Q: How does a small helical binder cover a largely oily patch on a protein's helices while also suiting the charged and polar groups at its rim? The target is an HTH hxlR-type domain-containing protein from Alphaproteobacteria.

Target: MNVHSDCVLDQSSGPRRLLQVIGNKWALLIVYALEPGMLRFNALERALPGISQKMLAQSLKRLEAAGLVDRHAFAEVPPHVEYRLTPLGHSLAPVTIAICDWASDYAHLLGDAP

Starting minibinder: MNLREILRYLREMMRWLAREFRRALKKAKSRARRRRIFRIFKKFFEALVAAYEKVKAFFNRRNGPDDPDGPDGGDDDDDDIWTLKEFFRLLA

In silico complex, binder last:
């Protein structure tokens, strides 16, 4: 539900890239779902009603590139993949929740209407 | 993204949030509204500080506490933490 227009930085700096990763609705929910432990792709999809498989894969790829999620592929037949938070991901999980809460609370405080 | 960049991004986010906090207080016309602004920003500020300290611990474990090539490179990281504590103290 969070549009994130209030969190947009006007420059393509490091803070903007971090906010783009951790301020994404799906990124927040993925981090939350992985907090207790590893999940397979289909388990993540079921934990995030409304996400498409394409969006989930894209979001996981972003989180992996940012160093927040590890992807572990098991060499078996058929192979399967599990996702988990890195130690960095666990350290940043509270920030992802706080950004969304702050944006919602602050938008409401200002009377922000589209 | 490496640990040094993450620490820098967290510090930049804290500075950005401090600016937004000051702007919101300037617009606030009542004591009740200022108190709500304080609560909303304090919660976010605390999450940023907690994350910064945890990530800094990861960095120090890998590179030592006072690495001159580290993201903080000196005493400047204490300035950011001092600014946050000052904001909370002034608004308590």

A: It needs side chains that match in both shape and chemistry. Every structure and outcome discussed here is computed, not measured.

Q: The first trial is I40->L, in the binder's second helix. What happens?

A: Predicted affinity decreases. I40 rests against target W102 and D105, whereas the leucine variant has no reliable pose. Both side chains are equally large, so the branching probably matters.

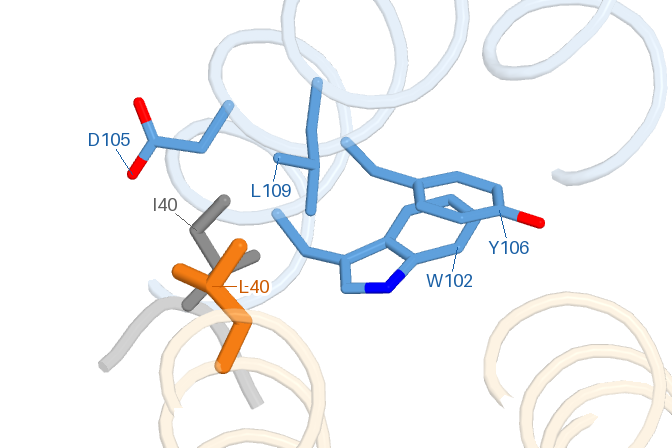
Binder change I40->L, old side chain gray and new orange, with target W102, D105, Y106 and L109 in blue. These views use one predicted model apiece and draw its polar contacts as dashes; the text follows the consensus of the predictions, so the two can differ.

Q: What about Y9->M + A24->L + F41->H + G70->A?

A: This set is predicted to boost binding and becomes the running best. In the first helix, Y9 only grazes target R17, while M9 lies against target R17, L18 and V21. Binder L24 meets target Y106 more fully than alanine does, and binder E20 and R23 gain hydrogen bonds to that tyrosine. In the second helix, H41 gives up most of phenylalanine's contact with target W102 and Y106. Loop position 70 makes no lasting contact either way. No single change can take the credit.

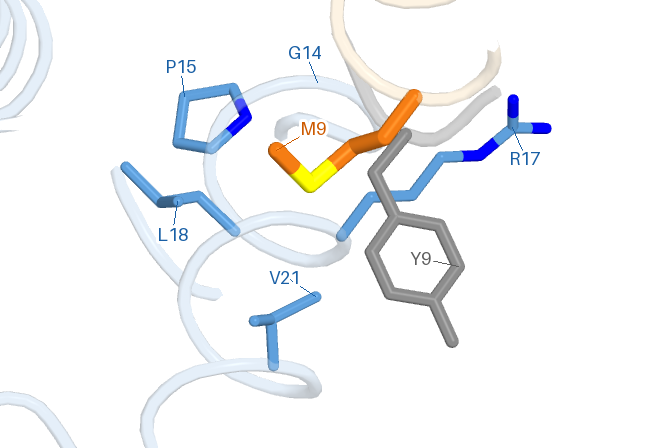
Y9->M beside target R17, L18 and V21.

Q: And A51->P, in the second helix?

A: Predicted affinity decreases sharply. Alanine only brushes target S91 and V95, yet with proline the binder cannot be placed confidently. Proline lacks a backbone NH and probably disrupts the helix.

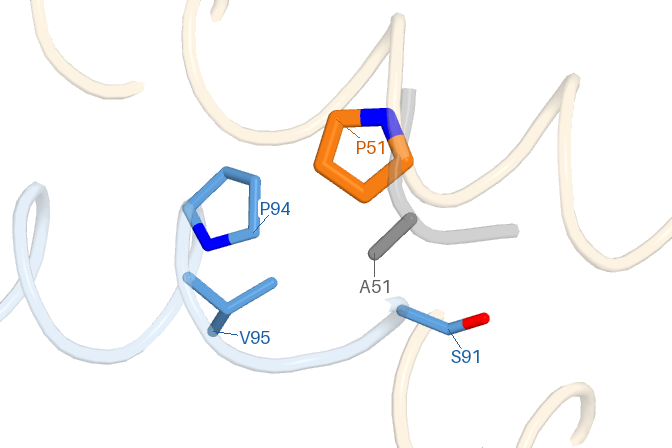
A51->P near target S91, P94 and V95.

Q: What does I37->E do, earlier in that helix?

A: It is predicted to diminish binding greatly. Isoleucine leans on target L109, and glutamate leaves no dependable pose. Losing that nonpolar fit is a plausible cause.

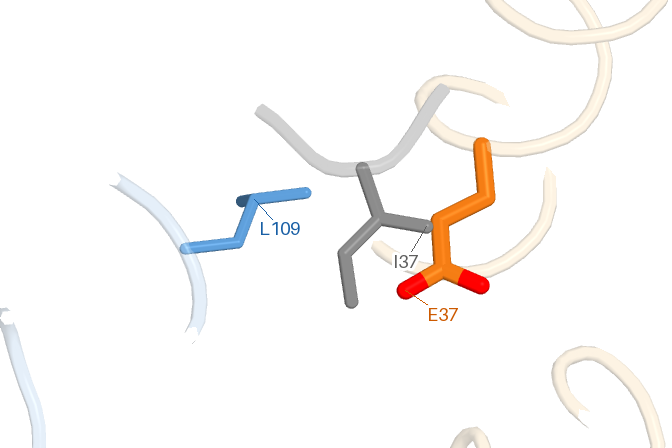
I37->E next to target L109.

Q: How does M13->I fare, in the first helix?

A: Predicted affinity is about the same, so methionine stays. M13 touches target G14, L18 and I99, while I13 touches target L18 and I22. Binder W16 also gains contact with target R17, and binder H41 a hydrogen bond to target W102. The gains and losses seem to balance.

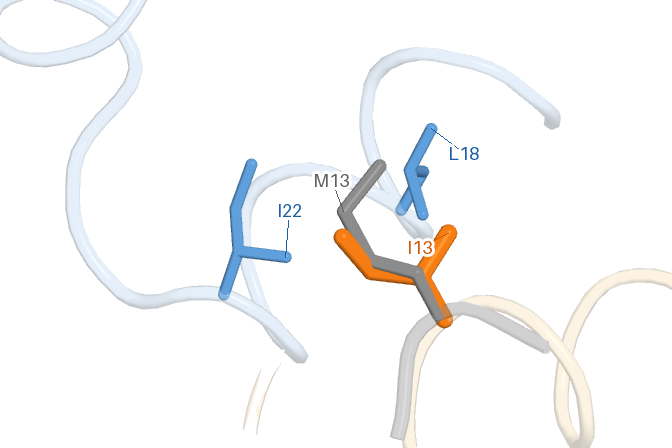
M13->I with target L18 and I22, the old binder overlaid on the new pose.

Q: And F44->Y, in the second helix?

A: A large decrease in predicted affinity follows, with no trustworthy pose. F44 sits among target A98, I99 and W102, a nonpolar setting that may offer tyrosine's hydroxyl neither room nor a partner.

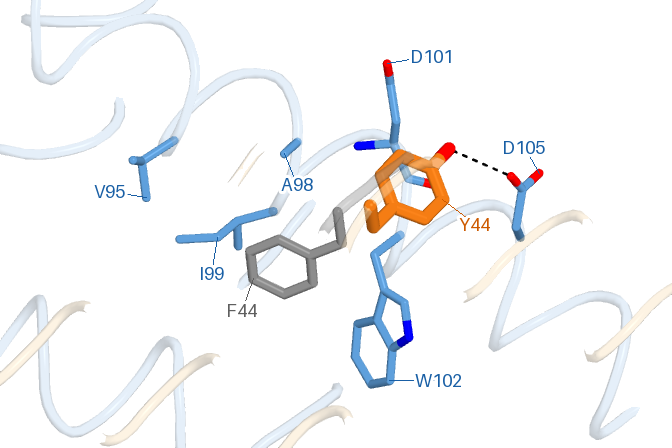
F44->Y among target A98, I99 and W102.

Q: What comes of W16->F, in the first helix?

A: Predicted affinity increases greatly, making this the running best. Tryptophan lies across target S12, G14, P15 and W102. Phenylalanine keeps G14 and W102 and reaches target R17 and L18, suggesting that the smaller ring settles better against that helix. Binder E20 gains a salt bridge to target R17, although binder R23 brings a like charge near it and binder L3 leaves target L88.

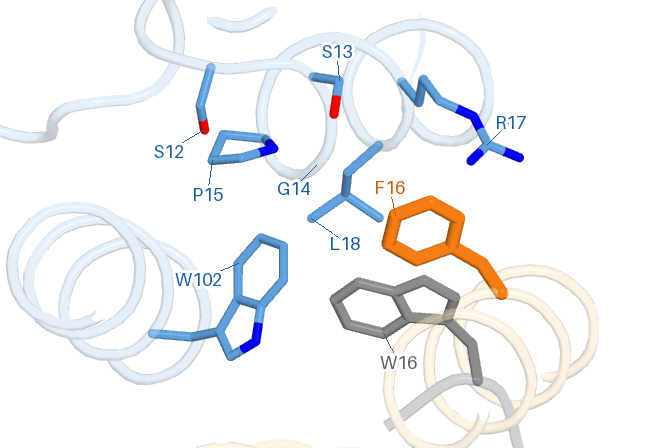
W16->F with target G14, R17, L18 and W102.

Q: What about F16->Y at that same position?

A: The change is predicted to diminish binding strongly. Tyrosine hydrogen-bonds to the backbone of target G14 and keeps target R17 and L18, but loses target W102. Binder E20's salt bridge goes too. These losses apparently outweigh the gains, which include binder R33 touching target D112 and a salt bridge from binder K43 to target D101.

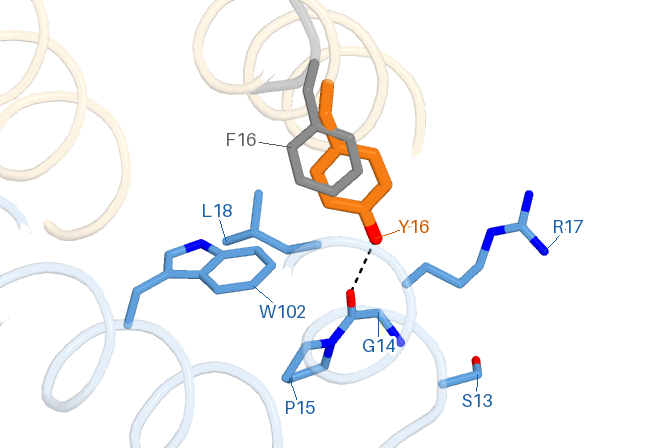
F16->Y beside target G14, R17, L18 and W102.

Q: And I37->L, in the second helix?

A: Predicted affinity decreases steeply. Isoleucine contacts target L109, while the leucine variant has no convincing placement. Leucine and glutamate both fare badly, so hydrophobicity alone seems insufficient, and isoleucine's shape may count.

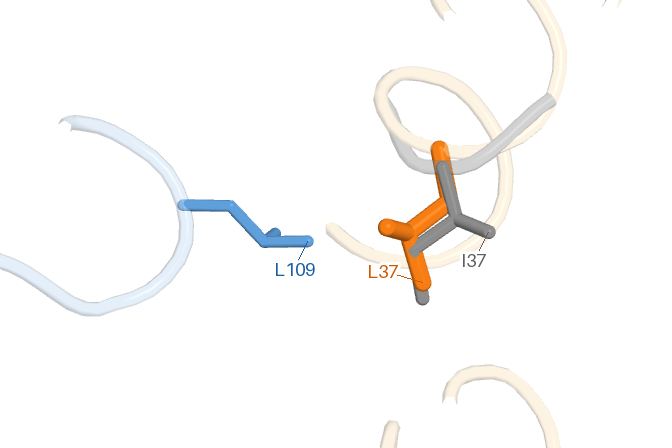
I37->L near target L109, the variant overlaid on the earlier pose.

Q: How about I6->W + L17->I + E20->H + F44->L?

A: Together they are predicted to diminish binding, and the pose shifts. Binder position 6, near the start of the first helix, expands from target L68 to L18, V21, L88 and L92 as well, and hydrogen-bonds to the backbone of target A66. Binder I17 retains target W102, and binder L44 exchanges target L18 for A98. Binder H20 touches target C7 in place of glutamate's bonds to target R17 and Y106. Elsewhere, binder M1 and L3 gain contacts while M13 and F16 lose some. The losses may outweigh the gains, but this trial isolates no cause.

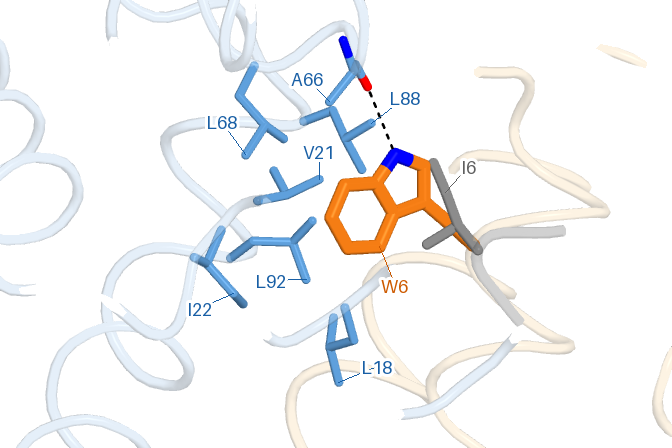
I6->W with target L18, V21, A66, L68, L88 and L92, the old binder overlaid on the new pose.

Q: What does F58->I do, late in the second helix?

A: Predicted affinity decreases substantially. Phenylalanine rests on target L88, but isoleucine only skims target P87 and S91, probably lacking the ring's reach. Binder L3 and I6 pick up target L88, while binder F16 loses target R17 and binder E20 stops packing against target Y106.

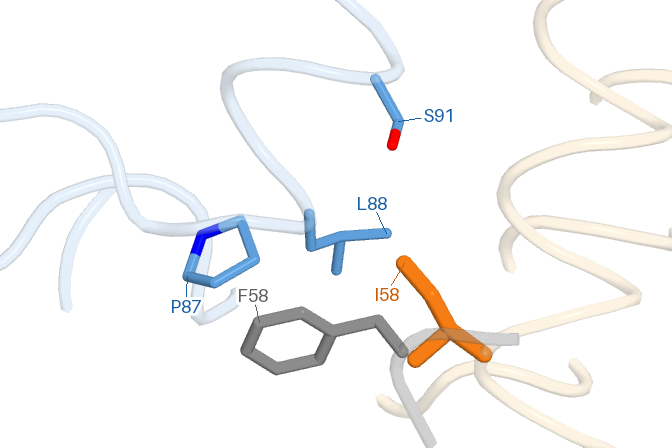
F58->I near target P87, L88 and S91.

Q: And M1->T + M9->I + F16->N + L17->Y?

A: This combination is predicted to diminish binding severely, and no reliable pose emerges. Beforehand, binder M1 grazes target A65 and A66, binder M9 meets target I22, and binder F16 and L17 share target W102. Replacing the well-surrounded F16 ring with small, polar asparagine is a plausible cause, though the effects cannot be separated.

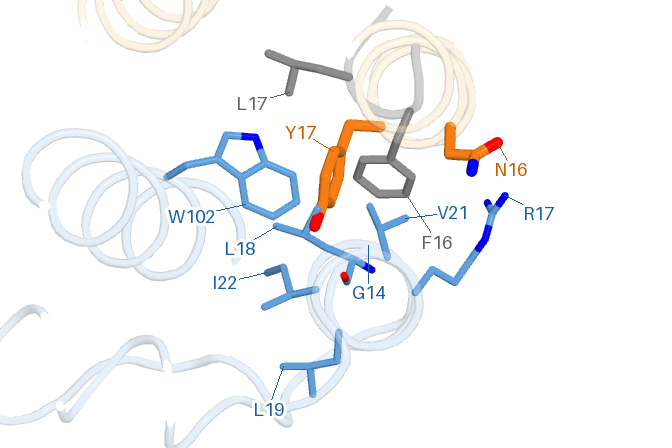
F16->N + L17->Y with target G14, R17, L18 and W102, the variant overlaid on the earlier pose.

Q: What happens with M13->L, in the first helix?

A: There is a large decrease in predicted affinity. Leucine keeps target L18 and I22 but loses I99. Binder E20 stops packing against target Y106, and binder R23 no longer crowds target R17. Isoleucine also lacks the I99 contact, at no evident cost in an earlier design, so these contacts do not explain the drop.

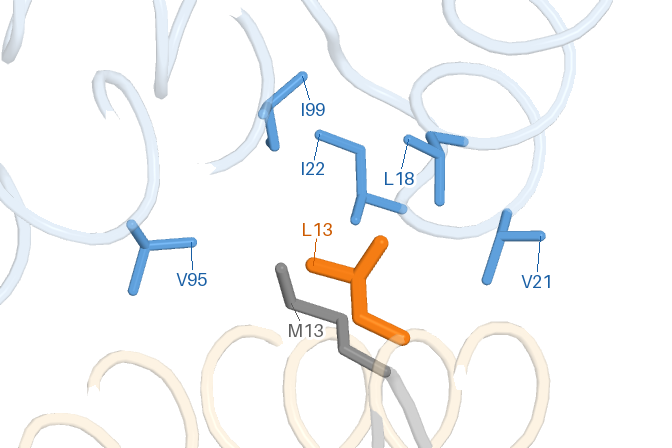
M13->L among target L18, I22 and I99.

Q: And F16->I, in the same helix?

A: Predicted affinity decreases. Of phenylalanine's target partners, G14, R17, L18 and W102, isoleucine keeps only R17. It seems too short to span them, and a new contact between binder E12 and target V21 does not compensate.

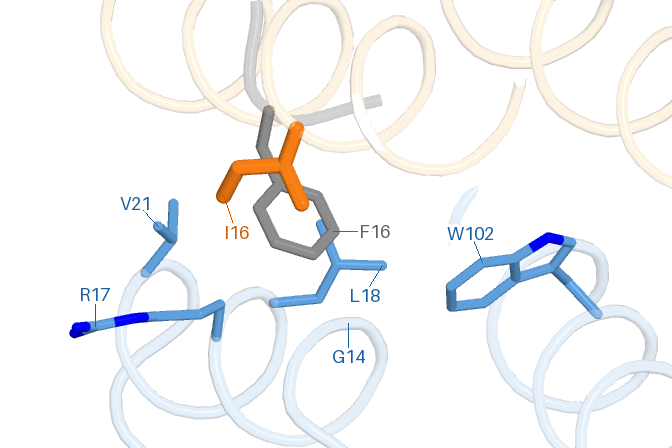
F16->I with target G14, R17, L18, V21 and W102.

Q: How does F44->Y fare now that the running best carries F16?

A: Again it is predicted to diminish binding greatly, leaving the pose uncertain. F44 here nestles against target L18, I99 and W102, surroundings that still appear unsuited to a hydroxyl.

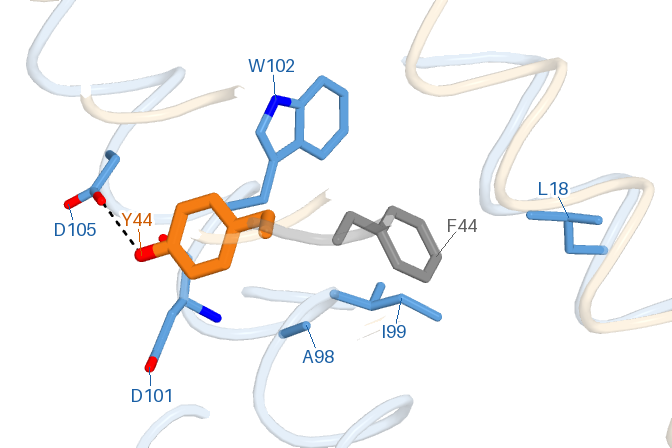
F44->Y beside target L18, I99 and W102.

Q: And F44->L by itself?

A: Predicted affinity increases, and the change is kept. Leucine retains target I99 and W102 and trades target L18 for A98, so a smaller nonpolar side chain may fit more comfortably. Binder L3 regains target L88, and binder I37 leaves target L109. Binder R33 now touches target L110 and hydrogen-bonds to its backbone. The earlier combination containing F44->L therefore probably suffers from its other changes.

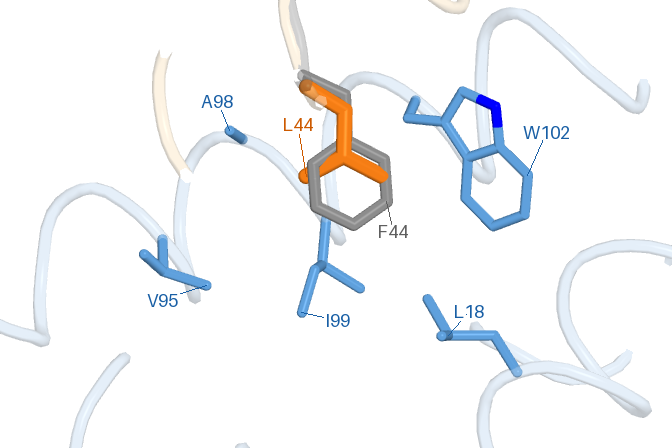
F44->L among target L18, A98, I99 and W102.

Q: Which design is best overall?

A: The one carrying Y9->M + W16->F + A24->L + F41->H + F44->L + G70->A. Its predicted affinity is far above the starting design's, and its interface is modelled with confidence.

Final sequence: MNLREILRMLREMMRFLAREFRRLLKKAKSRARRRRIFRIHKKLFEALVAAYEKVKAFFNRRNGPDDPDAPDGGDDDDDDIWTLKEFFRLLA

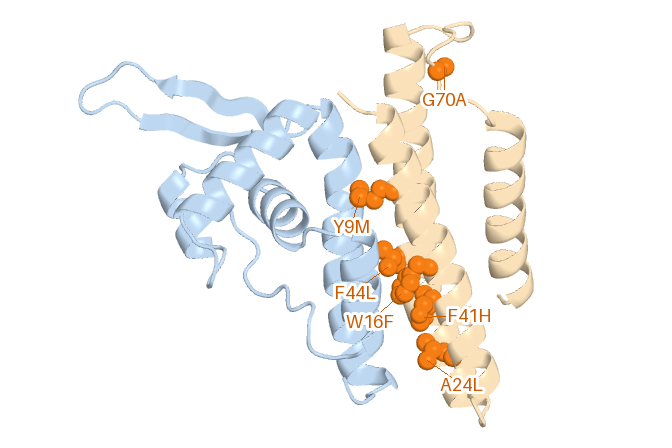
The final complex, target pale blue and binder pale orange, with side chains that differ from the start as orange spheres.

Q: What does this target want from a binder?

A: The predictions favor a closely fitted nonpolar face on two helices. On the first, they favor phenylalanine at 16 against target R17, L18 and V21, and methionine at 13 against target L18 and I22, with isoleucine tolerated there in an earlier design. On the second, they favor leucine at 44 against target A98, I99 and W102, isoleucines at 37 and 40 along the target's W102 to L110 stretch, and phenylalanine at 58 over target P87 and L88. At the rim, the best model pairs binder E20 with target R17 and Y106, sets binder L24 against Y106, and bonds binder H41 to target W102, although none of these positions is tested alone.

The predictions disfavor tyrosine at binder positions 16 and 44, tryptophan or isoleucine at 16, glutamate at 37, isoleucine at 58, and proline at 51. Even conservative swaps to leucine at 13, 37 and 40 lower predicted affinity, suggesting that shape matters here as well as hydrophobicity.